A lysine on a loop of the target, a bacterial Rieske domain-containing protein, sits at the heart of this site, ringed by aromatic and acidic side chains of an antibody Fv. All structures and binding effects here are computed, not measured.

Target: MLHMATWEKICSIADIPQGQRKSFPLGALDILVVSAGKHFYACSNECPVGGESLEDGDLQGHVMRCQAHSCRTDLSNGKCLSEADLEIAIFPLELRDGWIWVKA

Starting design: VH: QVQLVQSGAEVKKPGASVKVSCKASGYTFDDPFMNWMRQAPGQGLEWMGWINTDSGTPTYADKFQGRVTFTLDTSISTAYMELSRLRSDDTAVYYCARDHLYERTSAFAMLIWGQGTLVTVSS VL: DVVMTQSPLSLPVTLGQPASISCRSSQSLLDSNGNIALHWYLQKPGQSPQLLIYLLSRLASGVPDRFSGSGSGTDFTLKISRVEAEDVGVYYCMQDFQDPETFGQGTKLEIK

Computed backbone of the complex, before any changes:
């Protein structure tokens, strides 16, 4: 692997209330952090179909419906539910001392 | 040592409500989630939902939505579960359980459990 | 919802013999950190459940090393290398991968 992922401190847990999401630029990446139930997920902020931002989509639990295409993406695993074999990147996420850390 | 102490057993008639308390003793409410489960006689564990103890925001399992309410009184380190419109099949032992976040993970597990509260619903 | 299915539901074992309990999930429990979000609880007779194993294979504090957890993808196993009288009770697997958190039906371990 030529790419060296590193842990980055993104935000406090309080910055993303239950059922909410927020995007964060991280180098060349645009990372979406999502709170769904007890779980936080970190993924590419890109619709798997067209690459449009997911941040403003309709979030129901861990499933995001893209505003541009109405495609559905399971943010727990990055898989597109609307089109087979499409997916988005999912990034490691840790909770440390009240902060959300993402490895990308 | 952290303990969760629940209120005593209750006998209720169908149509009534019950409110079970769960008091933390010891020094920590560090991790944010308090879960509620129940266990009908001879049956397995059934998750009812949880409350975020920092925000007071509850999440309810679909089966209980509209009948259950989770609340907090942070001044006395106590969580409450109230179940309304009781039926005979609500007869169960009700448990609270506090999550623990394992360091350098995003995983919670229910490490600390209350002793359980038997609620009997009979005519 | 993620469905958790245990087998066997009843497990009589001779003292000092090994025991094995299986758990299956309806979808993968592998998270983005490479952890498997599968926990095991034991409810001894007349007691509240207690955590035995978290994240597939990590023993909770105070749990003896005769307990072990293993598995992959959707198939998980709890093993007791040598059953003791204190191990009697109902064993539950539980997923913490996504809401709602769900339990298996339980496996009642008894000494025969």
């Amino acid at each position: 692997m030529l790419h060296m992922a590193t842990w980055e401190k993104i935000c406090s847990i309080a910055d993303i209330p239950q059922g909410q999401r927020k995007s964060f630029p991280l180098g060349a990446l645009d990372i979406l952090v999502v709170s769904a139930g007890k779980h936080f997920y970190a993924c590419s902020n890109e619709c798997p179909v067209g690459g449009e931002s997911l941040e403003d989509g309709d979030l129901q639990g861990h499933v995001m419906r893209c505003q541009a295409h109405s495609c559905r993406t399971d943010l727990s695993n990055g898989k597109c539910l609307s089109e087979a074999d499409l997916e988005i990147a999912i990034f490691p996420l840790e909770l440390r001392d009240g902060w959300i850390w993402v490895k990308a | 040592q952290v303990q969760l102490v629940q209120s005593g057993a209750e006998v209720k008639k169908p149509g009534a409500s019950v409110k079970v308390s769960c008091k933390a003793s010891g020094y920590t409410f560090d991790d944010p989630f308090m879960n509620w489960m129940r266990q009908a006689p001879g049956q397995g564990l059934e998750w009812m939902g949880w409350i975020n103890t920092d925000s007071g925001t509850p999440t309810y399992a679909d089966k209980f939505q509209g009948r259950v309410t989770f609340t907090l009184d942070t001044s006395i380190s106590t969580a409450y579960m109230e179940l309304s419109r009781l039926r005979s099949d609500d007869t169960a032992v009700y448990y609270c359980a506090r999550d623990h976040l394992y360091e350098r993970t995003s995983a919670f597990a229910m490490l600390i459990w209350g002793q359980g509260t038997l609620v009997t619903v009979s005519s | 919802d993620v469905v958790m299915t245990q087998s066997p539901l009843s497990l009589p074992v001779t003292l000092g013999q090994p025991a094995s309990i299986s758990c299956r999930s309806s979808q993968s429990l592998l998270d983005s950190n490479g952890n498997i979000a599968l926990h095991w609880y034991l409810q001894k007779p007349g007691q509240s459940p207690q955590l035995l194993i978290y994240l597939l294979s990590r023993l909770a504090s105070g749990v003896p090393d005769r307990f072990s957890g293993s598995g992959s993808g959707t198939d998980f196993t709890l093993k007791i290398s040598r059953v003791e009288a204190e191990d009697v009770g109902v064993y539950y697997c539980m997923q913490d991968f996504q809401d709602p958190e769900t339990f298996g039906q339980g496996t009642k371990l008894e000494i025969k």

H: and L: mark the binder's heavy and light chains, each numbered sequentially, and target residues have no prefix. At the start, the lysine, K38, lies against H:F33 and H:W50, hydrogen-bonds with H:N35, and forms salt bridges with H:D99 and L:E101. Each variant is made from and compared with the reference, the best design so far.

## Variant 1

What does L:F97->R do in CDR-L3?

Result: Predicted binding is essentially unchanged, so the starting design remains the reference. Arginine trades the ring's packing against S76 for a hydrogen bond to that residue's backbone, apparently an even exchange. Its own backbone still bonds to Y41.

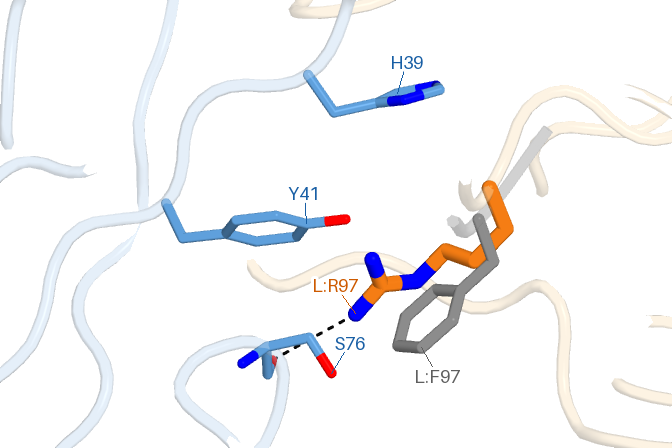
L:F97->R near H39, Y41 and S76, with the old side chain gray, the new one orange and target residues blue. Here and below, any dashes link polar atoms that lie close in one sampled model; a bond that most other predictions lack is treated as absent in the text.

## Variant 2

How does H:R104->G fare in CDR-H3?

Result: Predicted binding stays about the same, and arginine is retained. Glycine removes a positive charge near R96, but hydrogen bonds shift elsewhere, some forming and others breaking, which may offset any relief.

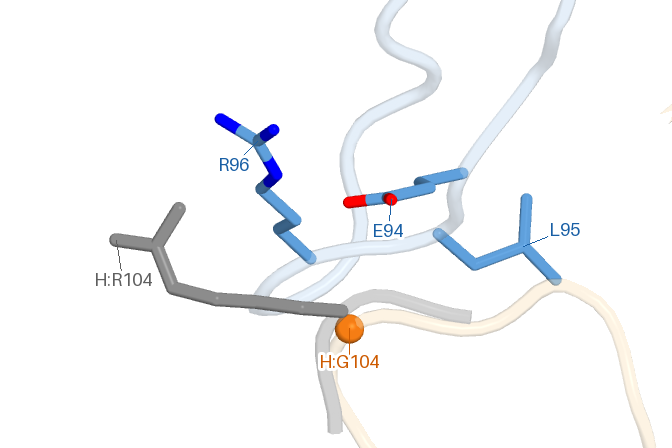
H:R104->G beside E94, L95 and R96.

## Variant 3

What follows from H:L101->Q in CDR-H3?

Result: Predicted binding is improved, and this becomes the reference. Leucine packs against L95, whereas glutamine only grazes it. H:R104 takes over from H:T105 in pairing backbones with L95 and also rests on E94, while the H:S106 backbone bonds to H39. H:F108 leaves L95. The benefit probably comes from the loop resettling along the target's strands.

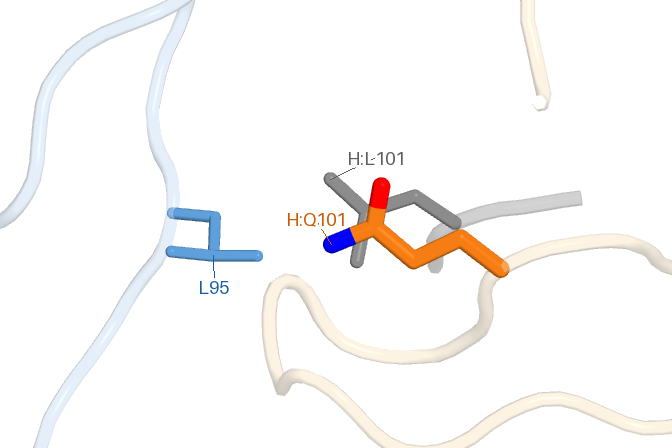
H:L101->Q beside L95.

## Variant 4

Does L:S32->G in CDR-L1 make a difference?

Result: Predicted binding hardly moves, and the reference stands. Serine packs against I90 and F91 and bonds to the F91 backbone, while glycine only brushes them. These contacts appear dispensable.

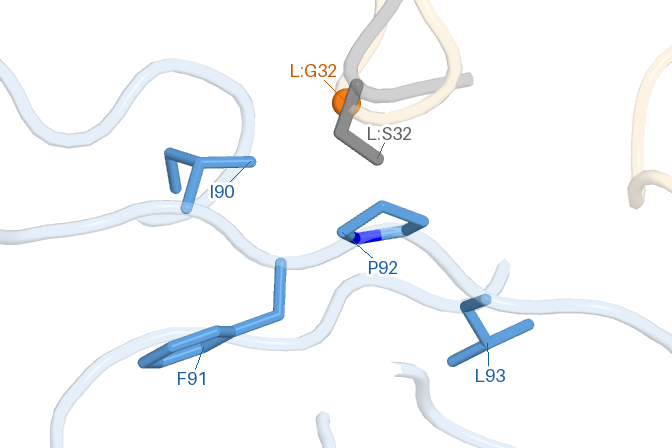
L:S32->G near I90, F91, P92 and L93.

## Variant 5

What about the neighboring mutation, L:N33->S?

Result: Predicted binding is reduced, so asparagine stays. Its amide bonds to the L93 backbone, and it lies against P92. The shorter serine seems unable to span that gap and only skims P92. H:S106 also loses its bond to the F40 backbone.

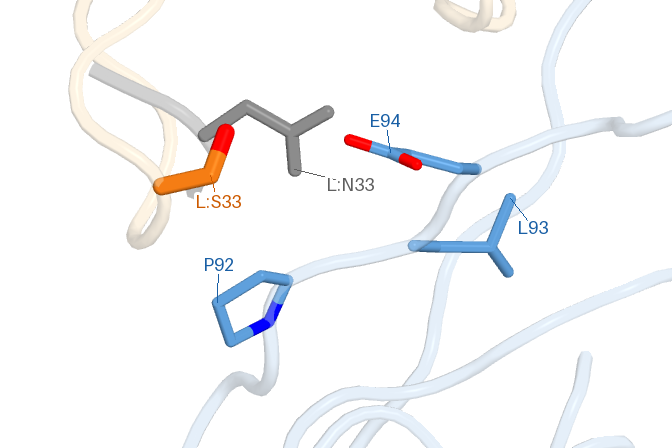
L:N33->S near P92, L93 and E94.

## Variant 6

What happens with H:D30->N + H:F108->Y + L:Q98->E, in CDR-H1, CDR-H3 and CDR-L3?

Result: The combination improves predicted binding, and all three mutations enter the reference. Position H:30 has no steady target contact either way, and tyrosine packs against K38 as phenylalanine does. Glutamate keeps glutamine's packing and hydrogen bond with H62 but drops the bond to S76. Elsewhere, H:T57 meets Q18, L:F97 meets H62, and L:S32 moves from I90 and F91 to S76. No single mutation can be credited.

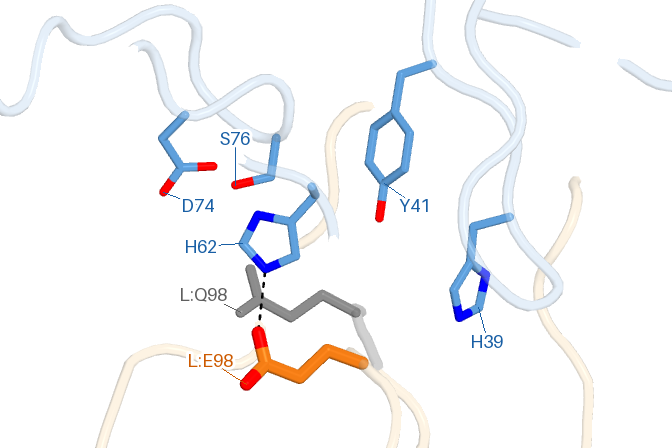
L:Q98->E among H39, Y41, H62, D74 and S76.

## Variant 7

How does the interface respond to H:N52->D in CDR-H2?

Result: Predicted binding is greatly reduced, and the mutation is dropped. Asparagine only grazes Q18, and aspartate makes no steady contact. H:T57 loses its packing with Q18, H:T59 its hydrogen bond to Q18, and H:S106 its backbone bond to H39. The added charge may unsettle this region, since the direct contact explains little.

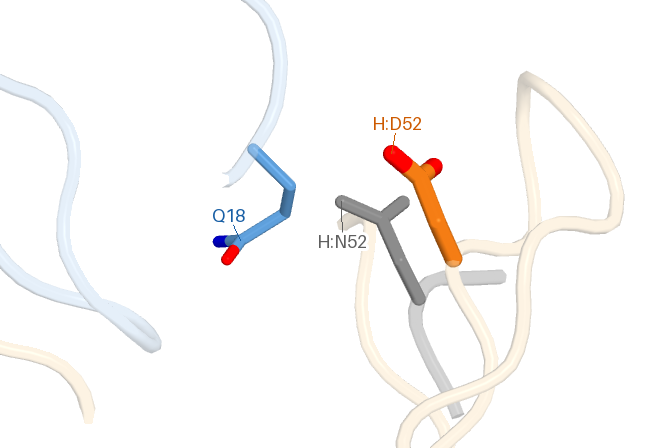
H:N52->D near Q18.

## Variant 8

What comes of H:T53->L + H:R104->G + L:D31->H, in CDR-H2, CDR-H3 and CDR-L1?

Result: The reference holds, as predicted binding falls sharply. Position H:53 stays clear of the target, and glycine keeps the backbone bond with L95 but loses E94. Where aspartate skims S76, histidine packs against H39 and Y41 and bonds to H39. The H:S106 backbone bond to H39 disappears, as do contacts with Q18. This variant alone cannot apportion the blame.

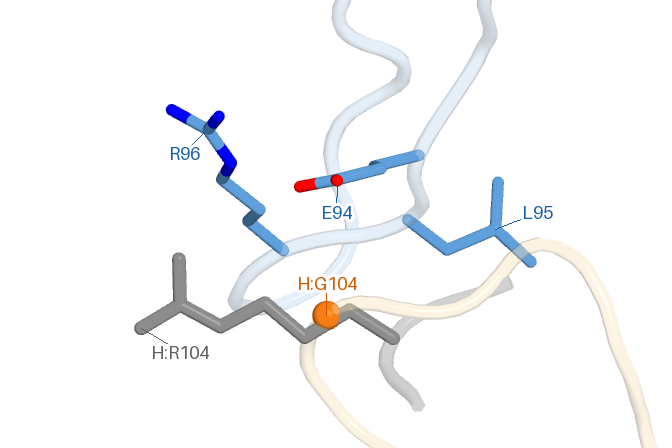
H:R104->G with E94, L95 and R96.

## Variant 9

What is the effect of H:F33->M in CDR-H1?

Result: Predicted binding is reduced, and phenylalanine is kept. Methionine still lies against K38, but H:T57 and H:T59 release Q18, and the H:S106 backbone releases H39. A rigid, flat ring may seat the lysine better than a flexible chain.

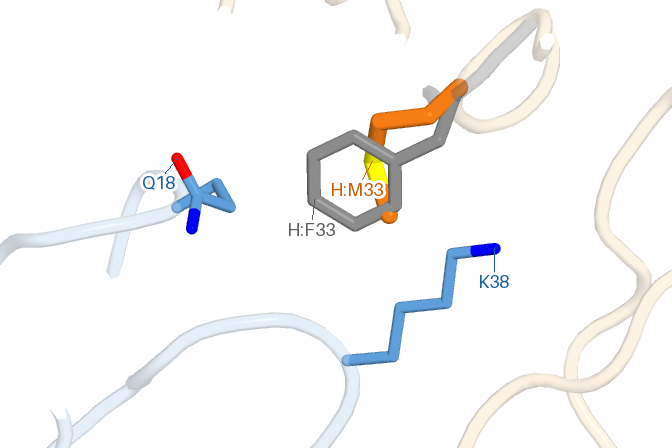
H:F33->M near Q18 and K38, with the old binder laid onto the new pose.

## Variant 10

How does H:S106->L in CDR-H3 compare?

Result: It reduces predicted binding and is not carried forward. Serine rests on H39, bonds to it through its own backbone, and also bonds to the F40 backbone. Leucine instead packs against F40, L93 and L95. The hydrophobic contact apparently does not repay the lost hydrogen bonds.

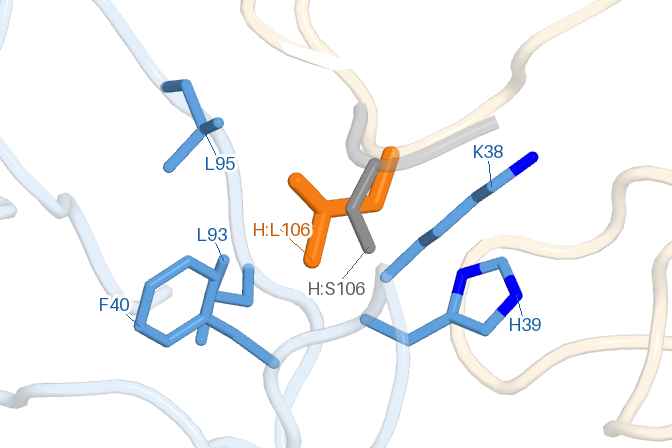
H:S106->L among K38, H39, F40, L93 and L95.

## Variant 11

What does H:H100->W + H:R104->G + L:A37->F do across CDR-H3 and CDR-L1?

Result: Predicted binding is much reduced, leaving the reference in place. Neither residue at H:100 steadily touches the target, and glycine retains only the L95 backbone bond. Unlike alanine, L:F37 reaches H39, while H:S106 loses its packing and backbone bond there. The new ring may displace the serine, though its effect is not isolated.

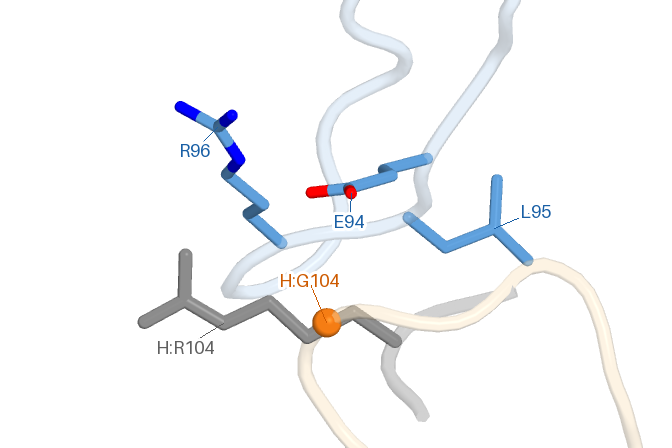
H:R104->G alongside E94, L95 and R96.

## Variant 12

What happens with H:F33->Q + H:S55->H + H:R104->Y, one in each heavy-chain CDR?

Result: There is a large reduction in predicted binding, and none is kept. Glutamine gives up the ring's packing against K38, and histidine brushes P17 where serine has no steady contact. Tyrosine keeps the L95 backbone bond and lies against R96 instead of E94. Losing the ring is a plausible contributor, given variant 9.

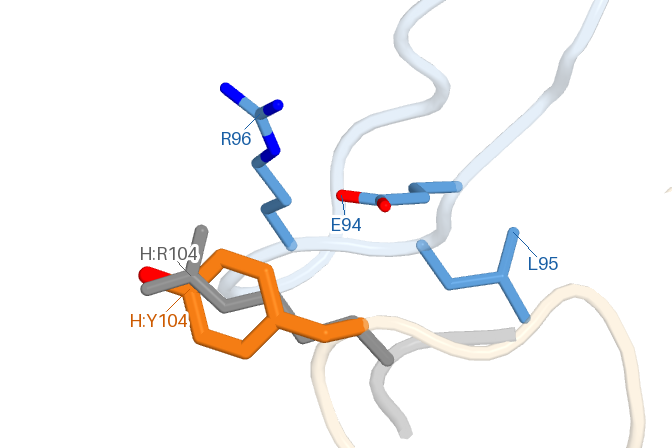
H:R104->Y beside E94, L95 and R96.

## Variant 13

What does L:D31->H do on its own?

Result: Predicted binding is reduced, so aspartate remains. Histidine exchanges a glancing contact with S76 for packing against Y41. L:S32 switches from packing to hydrogen bonding with S76, and L:N33 loses its bond to the L93 backbone. As in variant 5, that loss may be the cost.

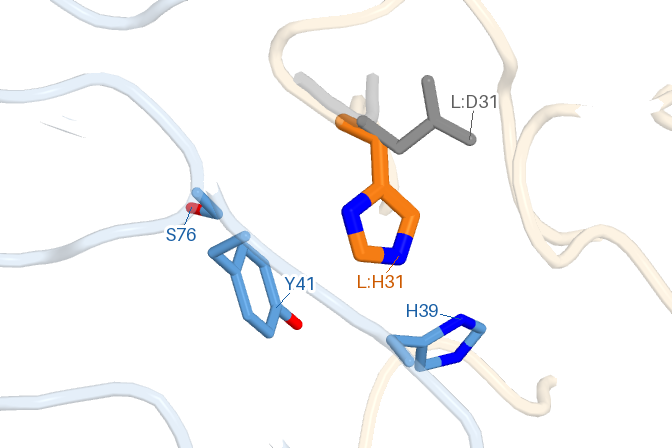
L:D31->H near H39, Y41 and S76.

## Variant 14

How does H:T28->S fare in CDR-H1?

Result: Predicted binding is practically unchanged, and the reference stands. Neither small hydroxyl side chain makes steady contact with the target.

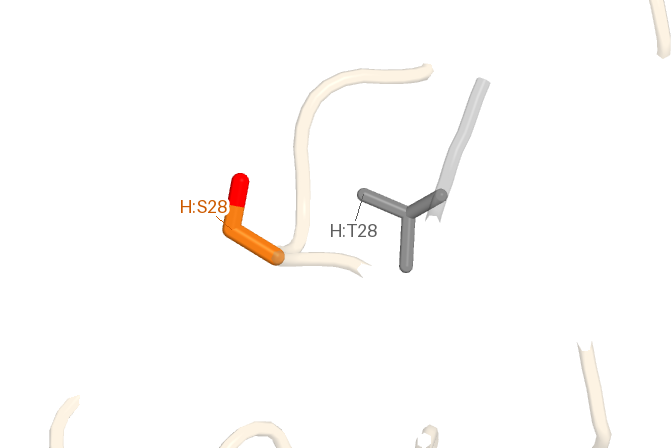
H:T28->S, with the old binder laid onto the new pose and no target residue close enough to draw.

## Variant 15

What follows from H:R104->G + L:D31->H + L:N33->S?

Result: Predicted binding is strongly reduced, and the set is discarded. Glycine keeps the L95 backbone bond without E94, histidine engages H39 and Y41, and serine forfeits the L93 bond. Each light-chain mutation is unfavorable alone, so their costs may accumulate.

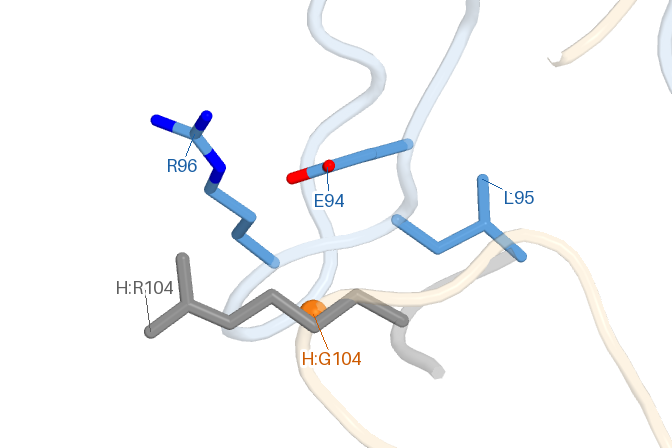
H:R104->G next to E94, L95 and R96.

## Variant 16

What comes of H:N52->Y + H:Q101->R + H:S106->M, in CDR-H2 and CDR-H3?

Result: With predicted binding reduced, the reference stays. All three larger side chains add packing: tyrosine against Q18, arginine against I13 and L95, and methionine against F40 and L93 through L95. However, the H:S106 hydrogen bonds vanish, and H:T57 and H:T59 leave Q18. This echoes variant 10, although the mutations cannot be separated.

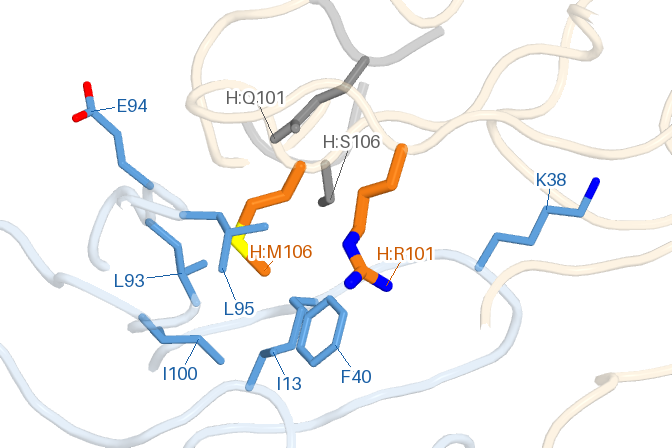
H:S106->M + H:Q101->R among I13, K38, F40, L93, E94, L95 and I100.

## Variant 17

How does H:N35->W + H:T105->N + L:E98->T compare, spanning CDR-H1, CDR-H3 and CDR-L3?

Result: Predicted binding is greatly reduced, and the variant is set aside. No reliable arrangement of the complex emerges, so its contacts are unknown. In the reference, H:N35 bonds to K38, H:T105 skims L93 and L95, and L:E98 bonds to H62. Tryptophan might crowd the lysine, but that is conjecture.

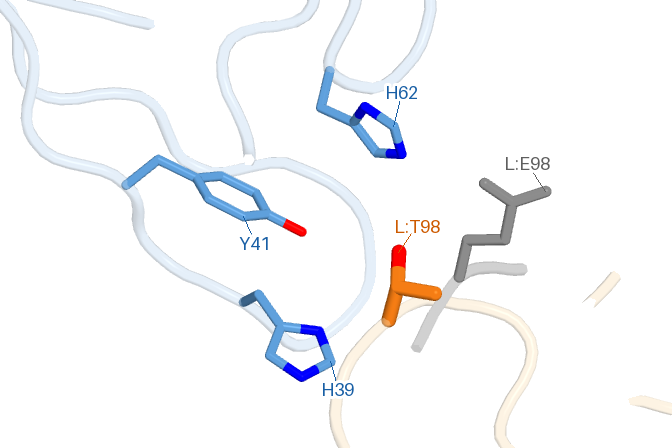
L:E98->T near H39, Y41 and H62.

## What the predictions favor

The best design is variant 6, carrying H:D30->N + H:L101->Q + H:F108->Y + L:Q98->E. Its predicted binding is greatly improved over the start, and its interface is modelled with confidence.

Final design: VH: QVQLVQSGAEVKKPGASVKVSCKASGYTFNDPFMNWMRQAPGQGLEWMGWINTDSGTPTYADKFQGRVTFTLDTSISTAYMELSRLRSDDTAVYYCARDHQYERTSAYAMLIWGQGTLVTVSS VL: DVVMTQSPLSLPVTLGQPASISCRSSQSLLDSNGNIALHWYLQKPGQSPQLLIYLLSRLASGVPDRFSGSGSGTDFTLKISRVEAEDVGVYYCMQDFEDPETFGQGTKLEIK

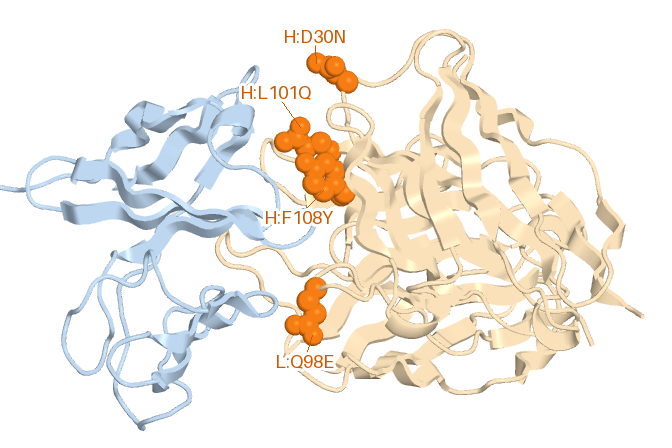
The final complex, with the target pale blue, the binder pale orange and side chains that differ from the start as orange spheres.

The predictions favor enclosing K38 with aromatic rings at H:33, H:50 and H:108, acids at H:99 and L:101, and an amide at H:35. Of these, only H:33 is tested alone. On the flanks, H:T57 and H:T59 hold Q18, while L:F97 and L:E98 meet H62.

Along the target's strands, they favor hydrogen bonds involving the backbone: a small serine at H:106 for H39 and F40, asparagine at L:33 for L93, and the H:104 main chain for L95. Glutamine is preferred to leucine at H:101, apparently because it allows this arrangement.

H:28 tolerates serine, and in earlier references L:97 tolerates arginine while L:32 and H:104 tolerate glycine. The predictions argue against aspartate at H:52, histidine at L:31, shortening L:N33, removing the H:F33 ring, and trading the hydrogen bonds of H:S106 for hydrophobic bulk.